The binder covered a largely hydrophobic patch of loops and strands on a bacterial acyl-CoA thioesterase, with charged residues around its rim.

Target sequence: MTAKKSAEGHPAPLTHTTRVTVRFKEADALGIVWHGNYVTYLEDARQELGVRIGLSYEDFLDQGYFAPLVDLKIQYKAPARYGDKLDVTATMHYADVPKLVTSYELRRARDGMLLATAETTQVLTTRQGELVLNFPPFFDKVRQAWLRGEIKGGAAQPSPFA

Starting minibinder, 80 residues: GPEGPIVDSAYYENDRYAVLLEAYYNKKGEAVSDVYVYRVDRRGRLHLKSYQRVPLKSDDMKRAFDELVDLVLLVYLGIR

Predicted structure:
């Protein structure tokens, strides 16, 4: 699926690529990765991106929030196999409401073949489970830096994507 | 309640929840939305579960409102 086009005035999405190695447990007897294990690869990439930009799982927890996943789409293009190294590129898209929309490309590292695409949506809740509709201050700080092109969480400096 | 004329609104309901969003400009001229979430009981009666007033932080108030509606619908009604 083509990601929703950014609205006019939205900042460029934030991206990070995580290298993962398919573990023996993740594949069946034919060496093919079970479709459910792809979620773990998405989670690894999303967490690394979050750490770089200040929106990690720990950042939310430290501030008293959960960021539960409420939507997941995966399109399987070609099988990942035991022994593969995967480049998982997570791309977070700007939103004017407190949600986290992340798209993913999973590619085999040795040849760049696209194996899967995905998209996740997380919302914020309080520890009591109430939906958060106003940006918490720490998230708003990241959002404002993103709007100004000043995000440093995932890279040495803000950069346009080539 | 609204502090000025309502300029956009959305209401949706299923057998568990009803949501009402009302967009207006407050007394300072800032775009905001009131967001009401109701639980629907077995007899179809509505019980207020939460109320929040949310700034519509965008140069395009309609887009910001629609985005807020989409978030609320996703969570309570499972609609994309």
């Amino acid at each position: 699926m083509t990601a929703k086009k950014s609205a006019e005035g939205h900042p460029a999405p934030l991206t990070h690529t995580t290298r993962v190695t398919v573990r023996f447990k993740e594949a069946d007897a034919l060496g093919i990765v079970w479709h459910g294990n792809y979620v773990t690869y998405l989670e690894d990439a999303r967490q690394e991106l979050g750490v770089r930009i200040g929106l990690s799982y720990e950042d939310f927890l430290d501030q008293g929030y959960f960021a539960p996943l409420v939507d997941l789409k995966i399109q399987y293009k070609a099988p990942a196999r035991y022994g593969d190294k995967l480049d998982v590129t997570a791309t977070m898209h700007y939103a004017d409401v407190p949600k986290l929309v992340t798209s993913y490309e999973l590619r085999r590292a040795r040849d760049g073949m696209l194996l899967a695409t995905a998209e996740t949506t997380q919302v914020l809740t309080t520890r009591q489970g109430e939906l958060v509709l106003n940006f918490p201050p720490f998230f708003d700080k990241v959002r404002q830096a993103w709007l100004r092109g000043e995000i440093k969480g995932g890279a040495a400096q803000p950069s346009p994507f080539a | 309640g609204p502090e000025g004329p309502i300029v956009d609104s959305a209401y949706y309901e299923n057998d568990r929840y009803a949501v009402l969003l009302e967009a207006y400009y407050n007394k300072k001229g800032e775009a905001v939305s009131d967001v009401y979430v109701y639980r629907v009981d077995r007899r179809g009666r509505l019980h207020l579960k939460s109320y929040q007033r949310v700034p519509l932080k965008s140069d395009d108030m309609k887009r910001a409102f629609d985005e807020l509606v989409d978030l609320v619908l996703l969570v309570y009604l499972g609609i994309r």

The binder's helix lay across target Val97, Val123, Leu131 and Leu133, while its fourth strand hydrogen-bonded to target Leu131 and Asn134. Target Asp96, Asp140 and Arg143 bordered the patch. All structures and binding effects described here were computed, not measured.

With V35L+K57M+L68A, the binder's engagement with the target was predicted to be severely impaired. Binder Val35, on the third strand, had touched target Leu133, helix residue Leu68 had touched target Val97 and Leu133, and loop residue Lys57 had formed a salt bridge with target Asp140. No reliable complex emerged, and the damage could not be assigned to one mutation.

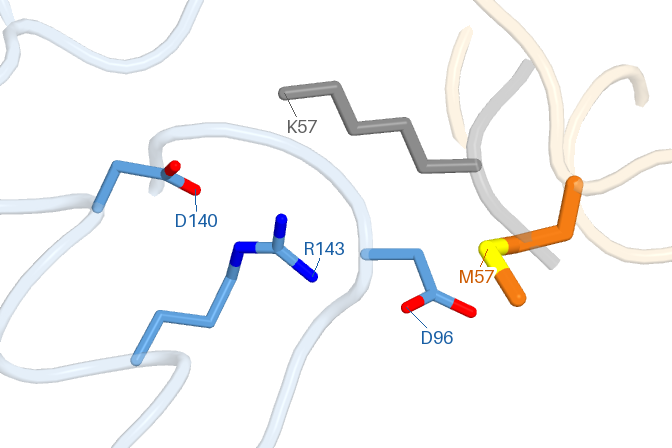
K57M laid onto the earlier pose, with the old side chain gray, the new one orange, and target Asp96, Asp140 and Arg143 blue. Throughout, dashed lines are the polar contacts of just the one model drawn; the description keeps to bonds found in a majority of the models.

Our calculations indicated that L71A+R80L disfavored complex formation. Leu71, on the binder's helix, had rested against target Val97, Val123 and Leu133, whereas alanine only grazed Val97 and Leu131. At the binder's tail, Leu80 traded an unfavorable approach to target Lys73 for contact with target Asp71. Lost hydrophobic packing at position 71 seemed the likelier cause.

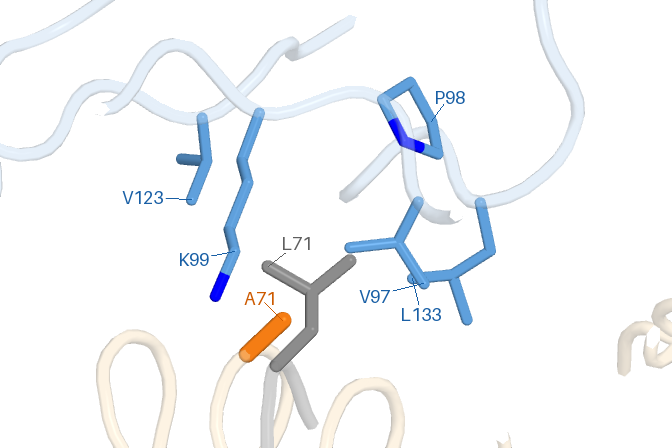
L71A among target Val97, Pro98, Lys99, Val123 and Leu133.

Engineering in Q52I+V54Y was expected to give the target a much looser partner. On the binder's fourth strand, both original residues had contacted target Leu133, and Gln52 had hydrogen-bonded to the backbone of target Leu131. Isoleucine cannot make that side-chain bond and tyrosine may have been too bulky, but there was no trustworthy pose to check.

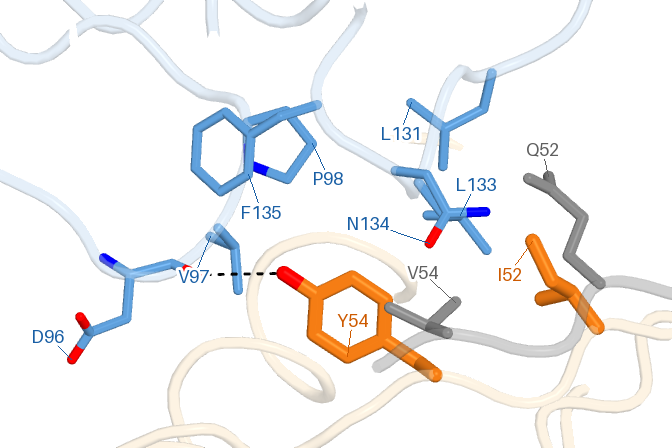
Q52I+V54Y near target Val97, Leu131, Leu133 and Asn134.

The Y36R+R45N+K57R variant's predicted affinity was higher than that of the running best. Binder Lys57 had paired with target Asp140 while lying near the like-charged Arg143; arginine instead leaned on target Asp96 and formed a salt bridge there. Binder strand positions 36 and 45 made no lasting target contact before or after, though their contribution could not be excluded. All three mutations were carried forward.

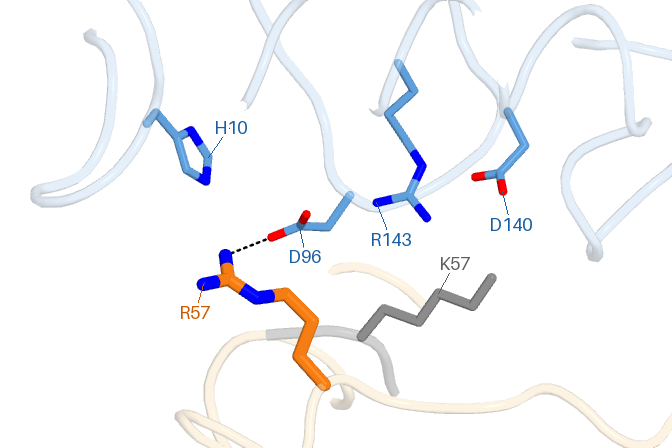
K57R with target His10, Asp96, Asp140 and Arg143.

Entry — R53N, binder against the target: essentially no predicted change from the running best. This fourth-strand residue bonded to target Asn134 through its backbone, as asparagine also did. Binder Arg57 lost its salt bridge to target Asp96, suggesting that this bridge was dispensable. The mutation was not kept.

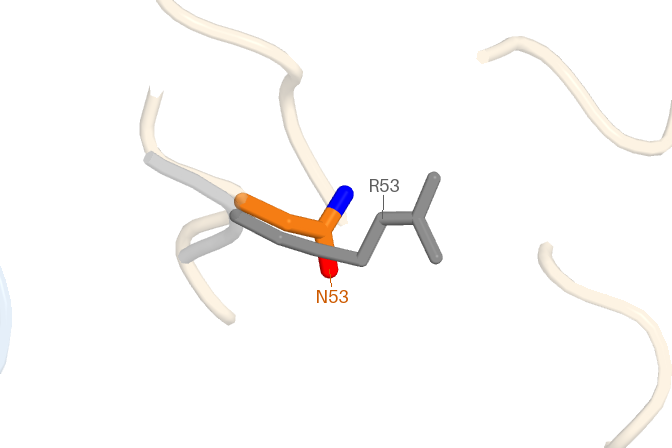
R53N, with no target residue near enough to draw.

Once the binder took on L68A+L71P, its modelled engagement was greatly impaired, and no dependable pose remained. Binder Leu68 had covered target Val97, and Leu71 had spanned target Val97, Val123 and Leu133. Both replacements removed hydrophobic surface, and proline in mid-helix probably disturbed the backbone too.

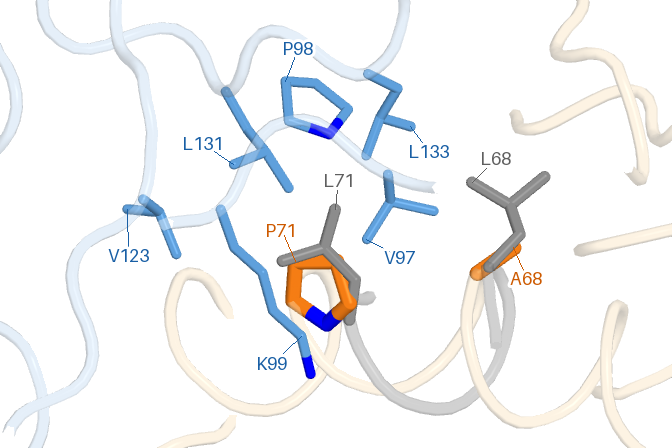
L68A+L71P facing target Val97, Val123, Leu131 and Leu133.

The calculations indicated that V54M+L68I disfavored binding. Binder Met54 still met target Leu133 and Ile68 still met target Val97, but binder Leu71 and Val72 both lost contact with Leu133. The longer methionine or the β-branched isoleucine may have displaced its neighbors, even though both are hydrophobic.

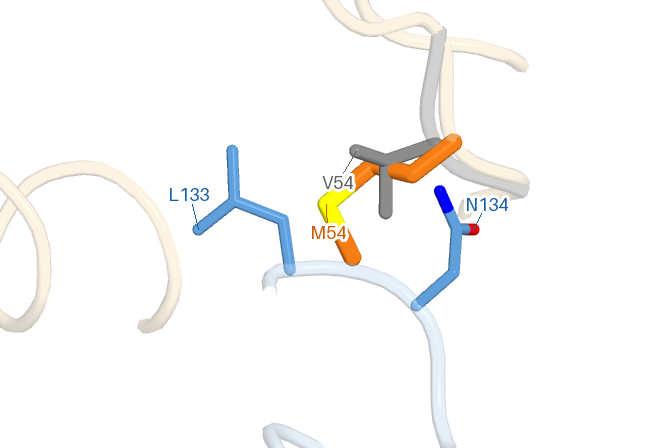
V54M beside target Leu133 and Asn134.

With Q52M built in, the target was predicted to find the binder a looser partner. Methionine kept the contact with target Leu133 but gave up the hydrogen bond to the Leu131 backbone. Binder Arg53 also lost its bond to target Asn134, and Arg57 lost its bridge to target Asp96 and approached Arg143. The glutamine amide therefore appeared to help hold the strand in place.

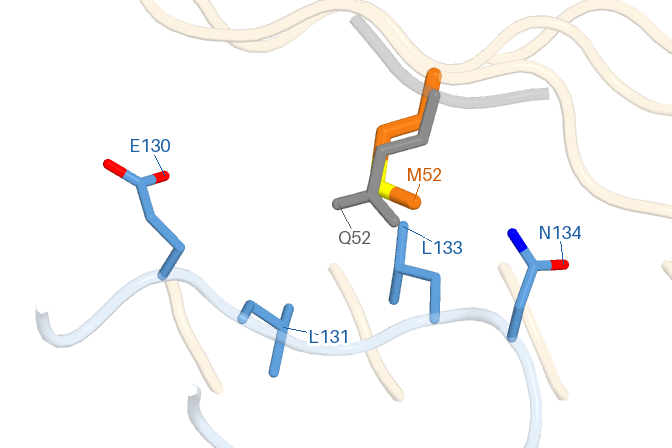
Q52M with target Glu130, Leu131, Leu133 and Asn134.

For E67F, computed affinity was lower than that of the running best. Glu67, on the binder's helix, had contacted target Asp96 and Val97 and hydrogen-bonded to the Asp96 backbone. Phenylalanine retained only the packing against Asp96. Those losses apparently outweighed both the relief of charge repulsion and a new bond from binder Gln52 to target Glu130.

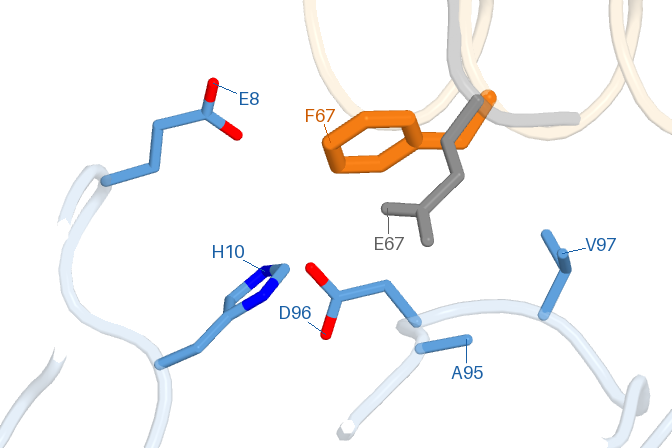
E67F near target Glu8, His10, Ala95, Asp96 and Val97.

Entry — V35E+E67V: a large predicted regression, with no credible bound arrangement. Binder position 35 now carried a charge where valine had met target Leu133, and Val67 could not reproduce glutamate's hydrogen bond to the backbone of target Asp96. Either change could have contributed.

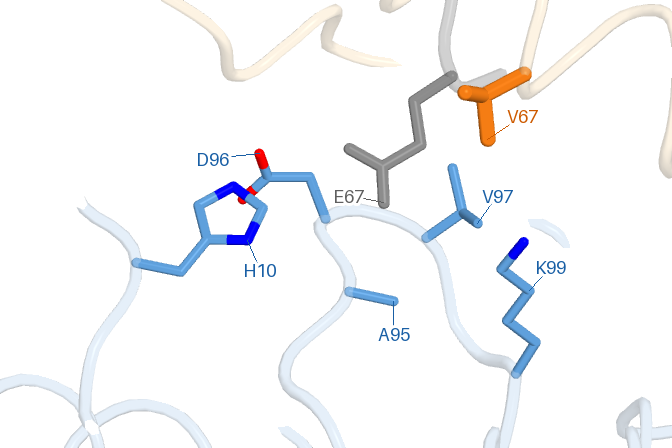
E67V near target His10, Asp96, Val97 and Lys99.

When the binder took on Y76V, its engagement was predicted to weaken. Tyr76, late in the helix, had lain against target Leu131, which valine seemed too short to reach. Binder Arg57 also shifted toward target Phe135 and Arg143, and target Asp96 lost both its bridge to Arg57 and its packing with binder Glu67.

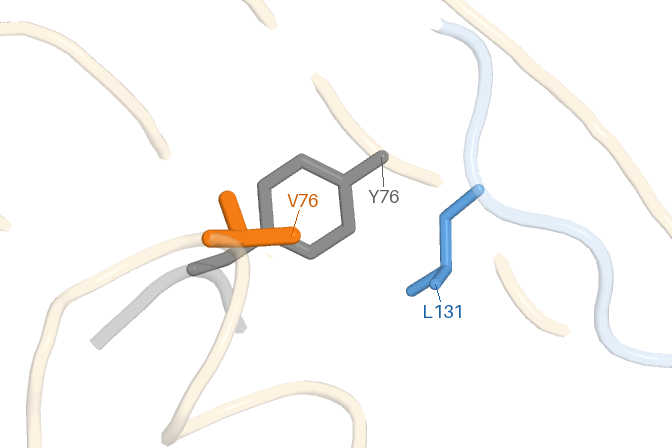
Y76V beside target Leu131.

Our calculations indicated that R53V was roughly neutral toward complex formation. Valine preserved the backbone hydrogen bond to target Asn134, just as asparagine had, so the side chain at binder position 53 seemed to matter little. The running best kept Arg53.

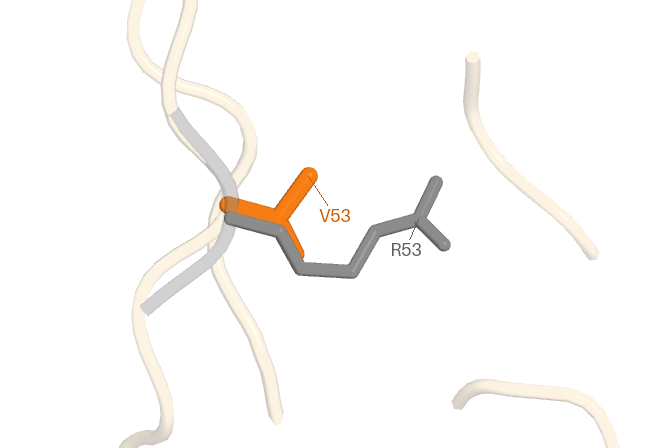
R53V, with no target residue within drawing range.

Introducing P55L was expected to give the target a tighter partner. Pro55, on the binder's fourth strand, had only brushed target Asn134, whereas leucine made a backbone hydrogen bond to it, plausibly because it has the amide hydrogen that proline lacks. Binder Val54 also gained contact with Asn134. Binder Arg57 switched from target Asp96 to Asp140, near Arg143, and binder Val75 slipped off target Val123. The mutation joined the running best.

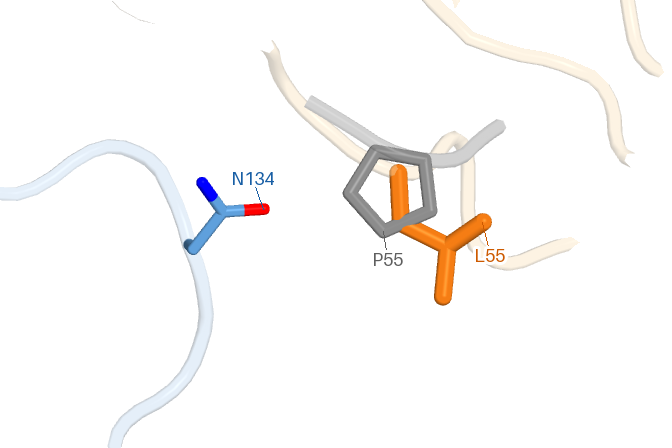
P55L beside target Asn134.

The E13R+M61P variant's modelled affinity exceeded that of the running best. Neither binder position, 13 on the first strand or 61 early in the helix, held a steady target contact before or after. However, binder Ser58 and Ala64 settled against target Asp96, and Arg57 exchanged packing against target Arg143 for a backbone hydrogen bond. Proline may have steadied the adjoining loop, but the contacts did not show which mutation mattered. Both were carried forward.

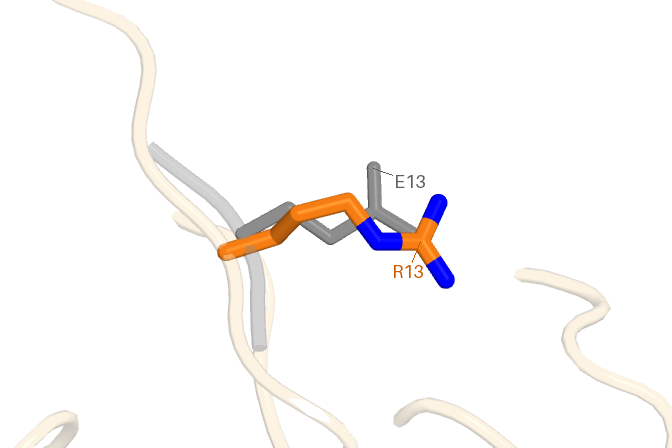
E13R, with no target residue close enough to show.

Entry — E67Y+V75Y: a predicted regression from the running best. On the binder's helix, Tyr67 bonded to target Glu8 but gave up glutamate's bonds to target His10 and the Asp96 backbone. Tyr75 kept valine's contacts with target Val123 and Leu131, adding Thr125 and a bond to the Gly129 backbone. Binder Ser50 and Gln52 gained bonds to target Glu130, yet Leu55, Arg57 and Ser58 lost theirs to target Asn134, Arg143 and Asp96, respectively. The new contacts apparently did not repay the losses.

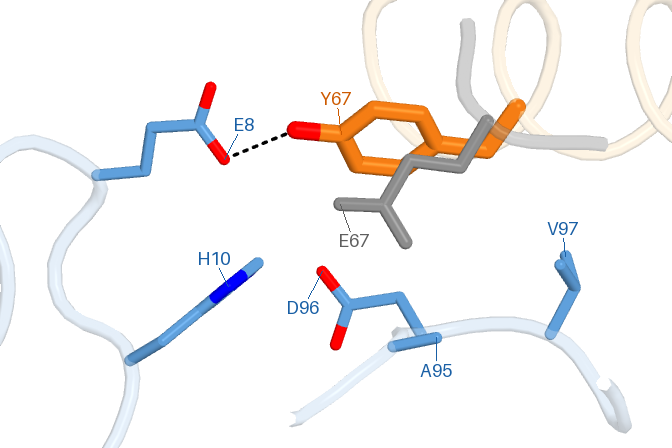
E67Y with target Glu8, His10, Ala95, Asp96 and Val97.

With V54Y+E67F, engagement was predicted to be heavily impaired, and the binder could not be placed with confidence. Binder Val54 had fitted against target Leu133 and Asn134, while Glu67 had bonded to target His10 and Asp96. E67F alone had been unfavorable earlier, and both variants containing Tyr54 lost their pose, which suggested crowding there without isolating it.

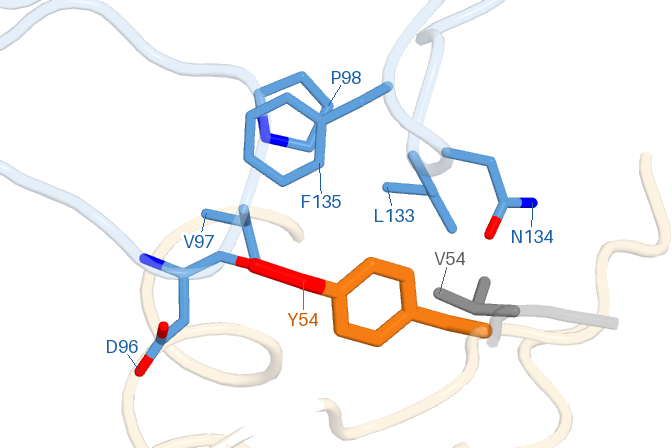
V54Y among target Val97, Pro98, Leu133, Asn134 and Phe135.

The best design overall carried E13R+Y36R+R45N+P55L+K57R+M61P. It was predicted to bind far better than the start, with a confidently modelled interface.

Final sequence: GPEGPIVDSAYYRNDRYAVLLEAYYNKKGEAVSDVRVYRVDRRGNLHLKSYQRVLLRSDDPKRAFDELVDLVLLVYLGIR

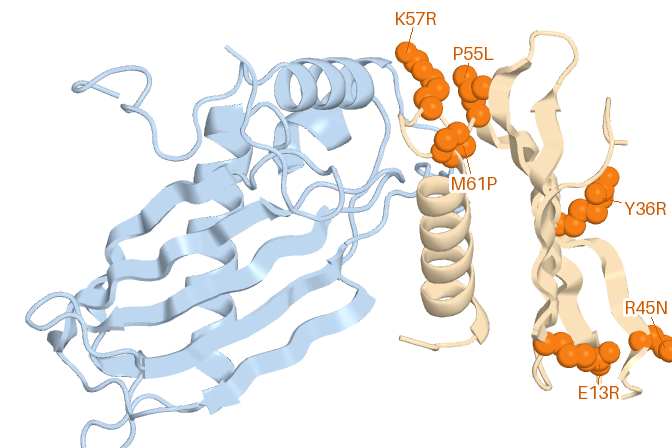
The whole final complex, with the target pale blue, the binder pale orange, and side chains that differ from the start as orange spheres.

The predictions favored a closely fitted hydrophobic face over target Val97, Val123, Leu131 and Leu133. In the binder, that meant leucines at 68 and 71, compact valines at 35, 54, 72 and 75, and the long aromatic reach of Tyr76. Around this face they favored polar anchors, with binder Gln52 bonding to the backbone of target Leu131, and Glu67 to target His10 and the Asp96 backbone. Target Asn134 was best served by the binder's backbone, with a tolerant side chain at 53 and leucine in place of proline at 55. At the rim, the best design paired binder Arg57, Asp59, Arg63 and Arg80 with target Asp140, Lys5, Asp96 and Asp71, respectively, though none of these pairs was tested alone.

The predictions argued against replacing binder Gln52 or Glu67 with hydrophobic or aromatic side chains, and against shortening Tyr76. On the weaker evidence of combined mutations, they also disfavored shrinking the central leucines, putting proline in mid-helix, adding bulk at 54 and placing a charge at 35.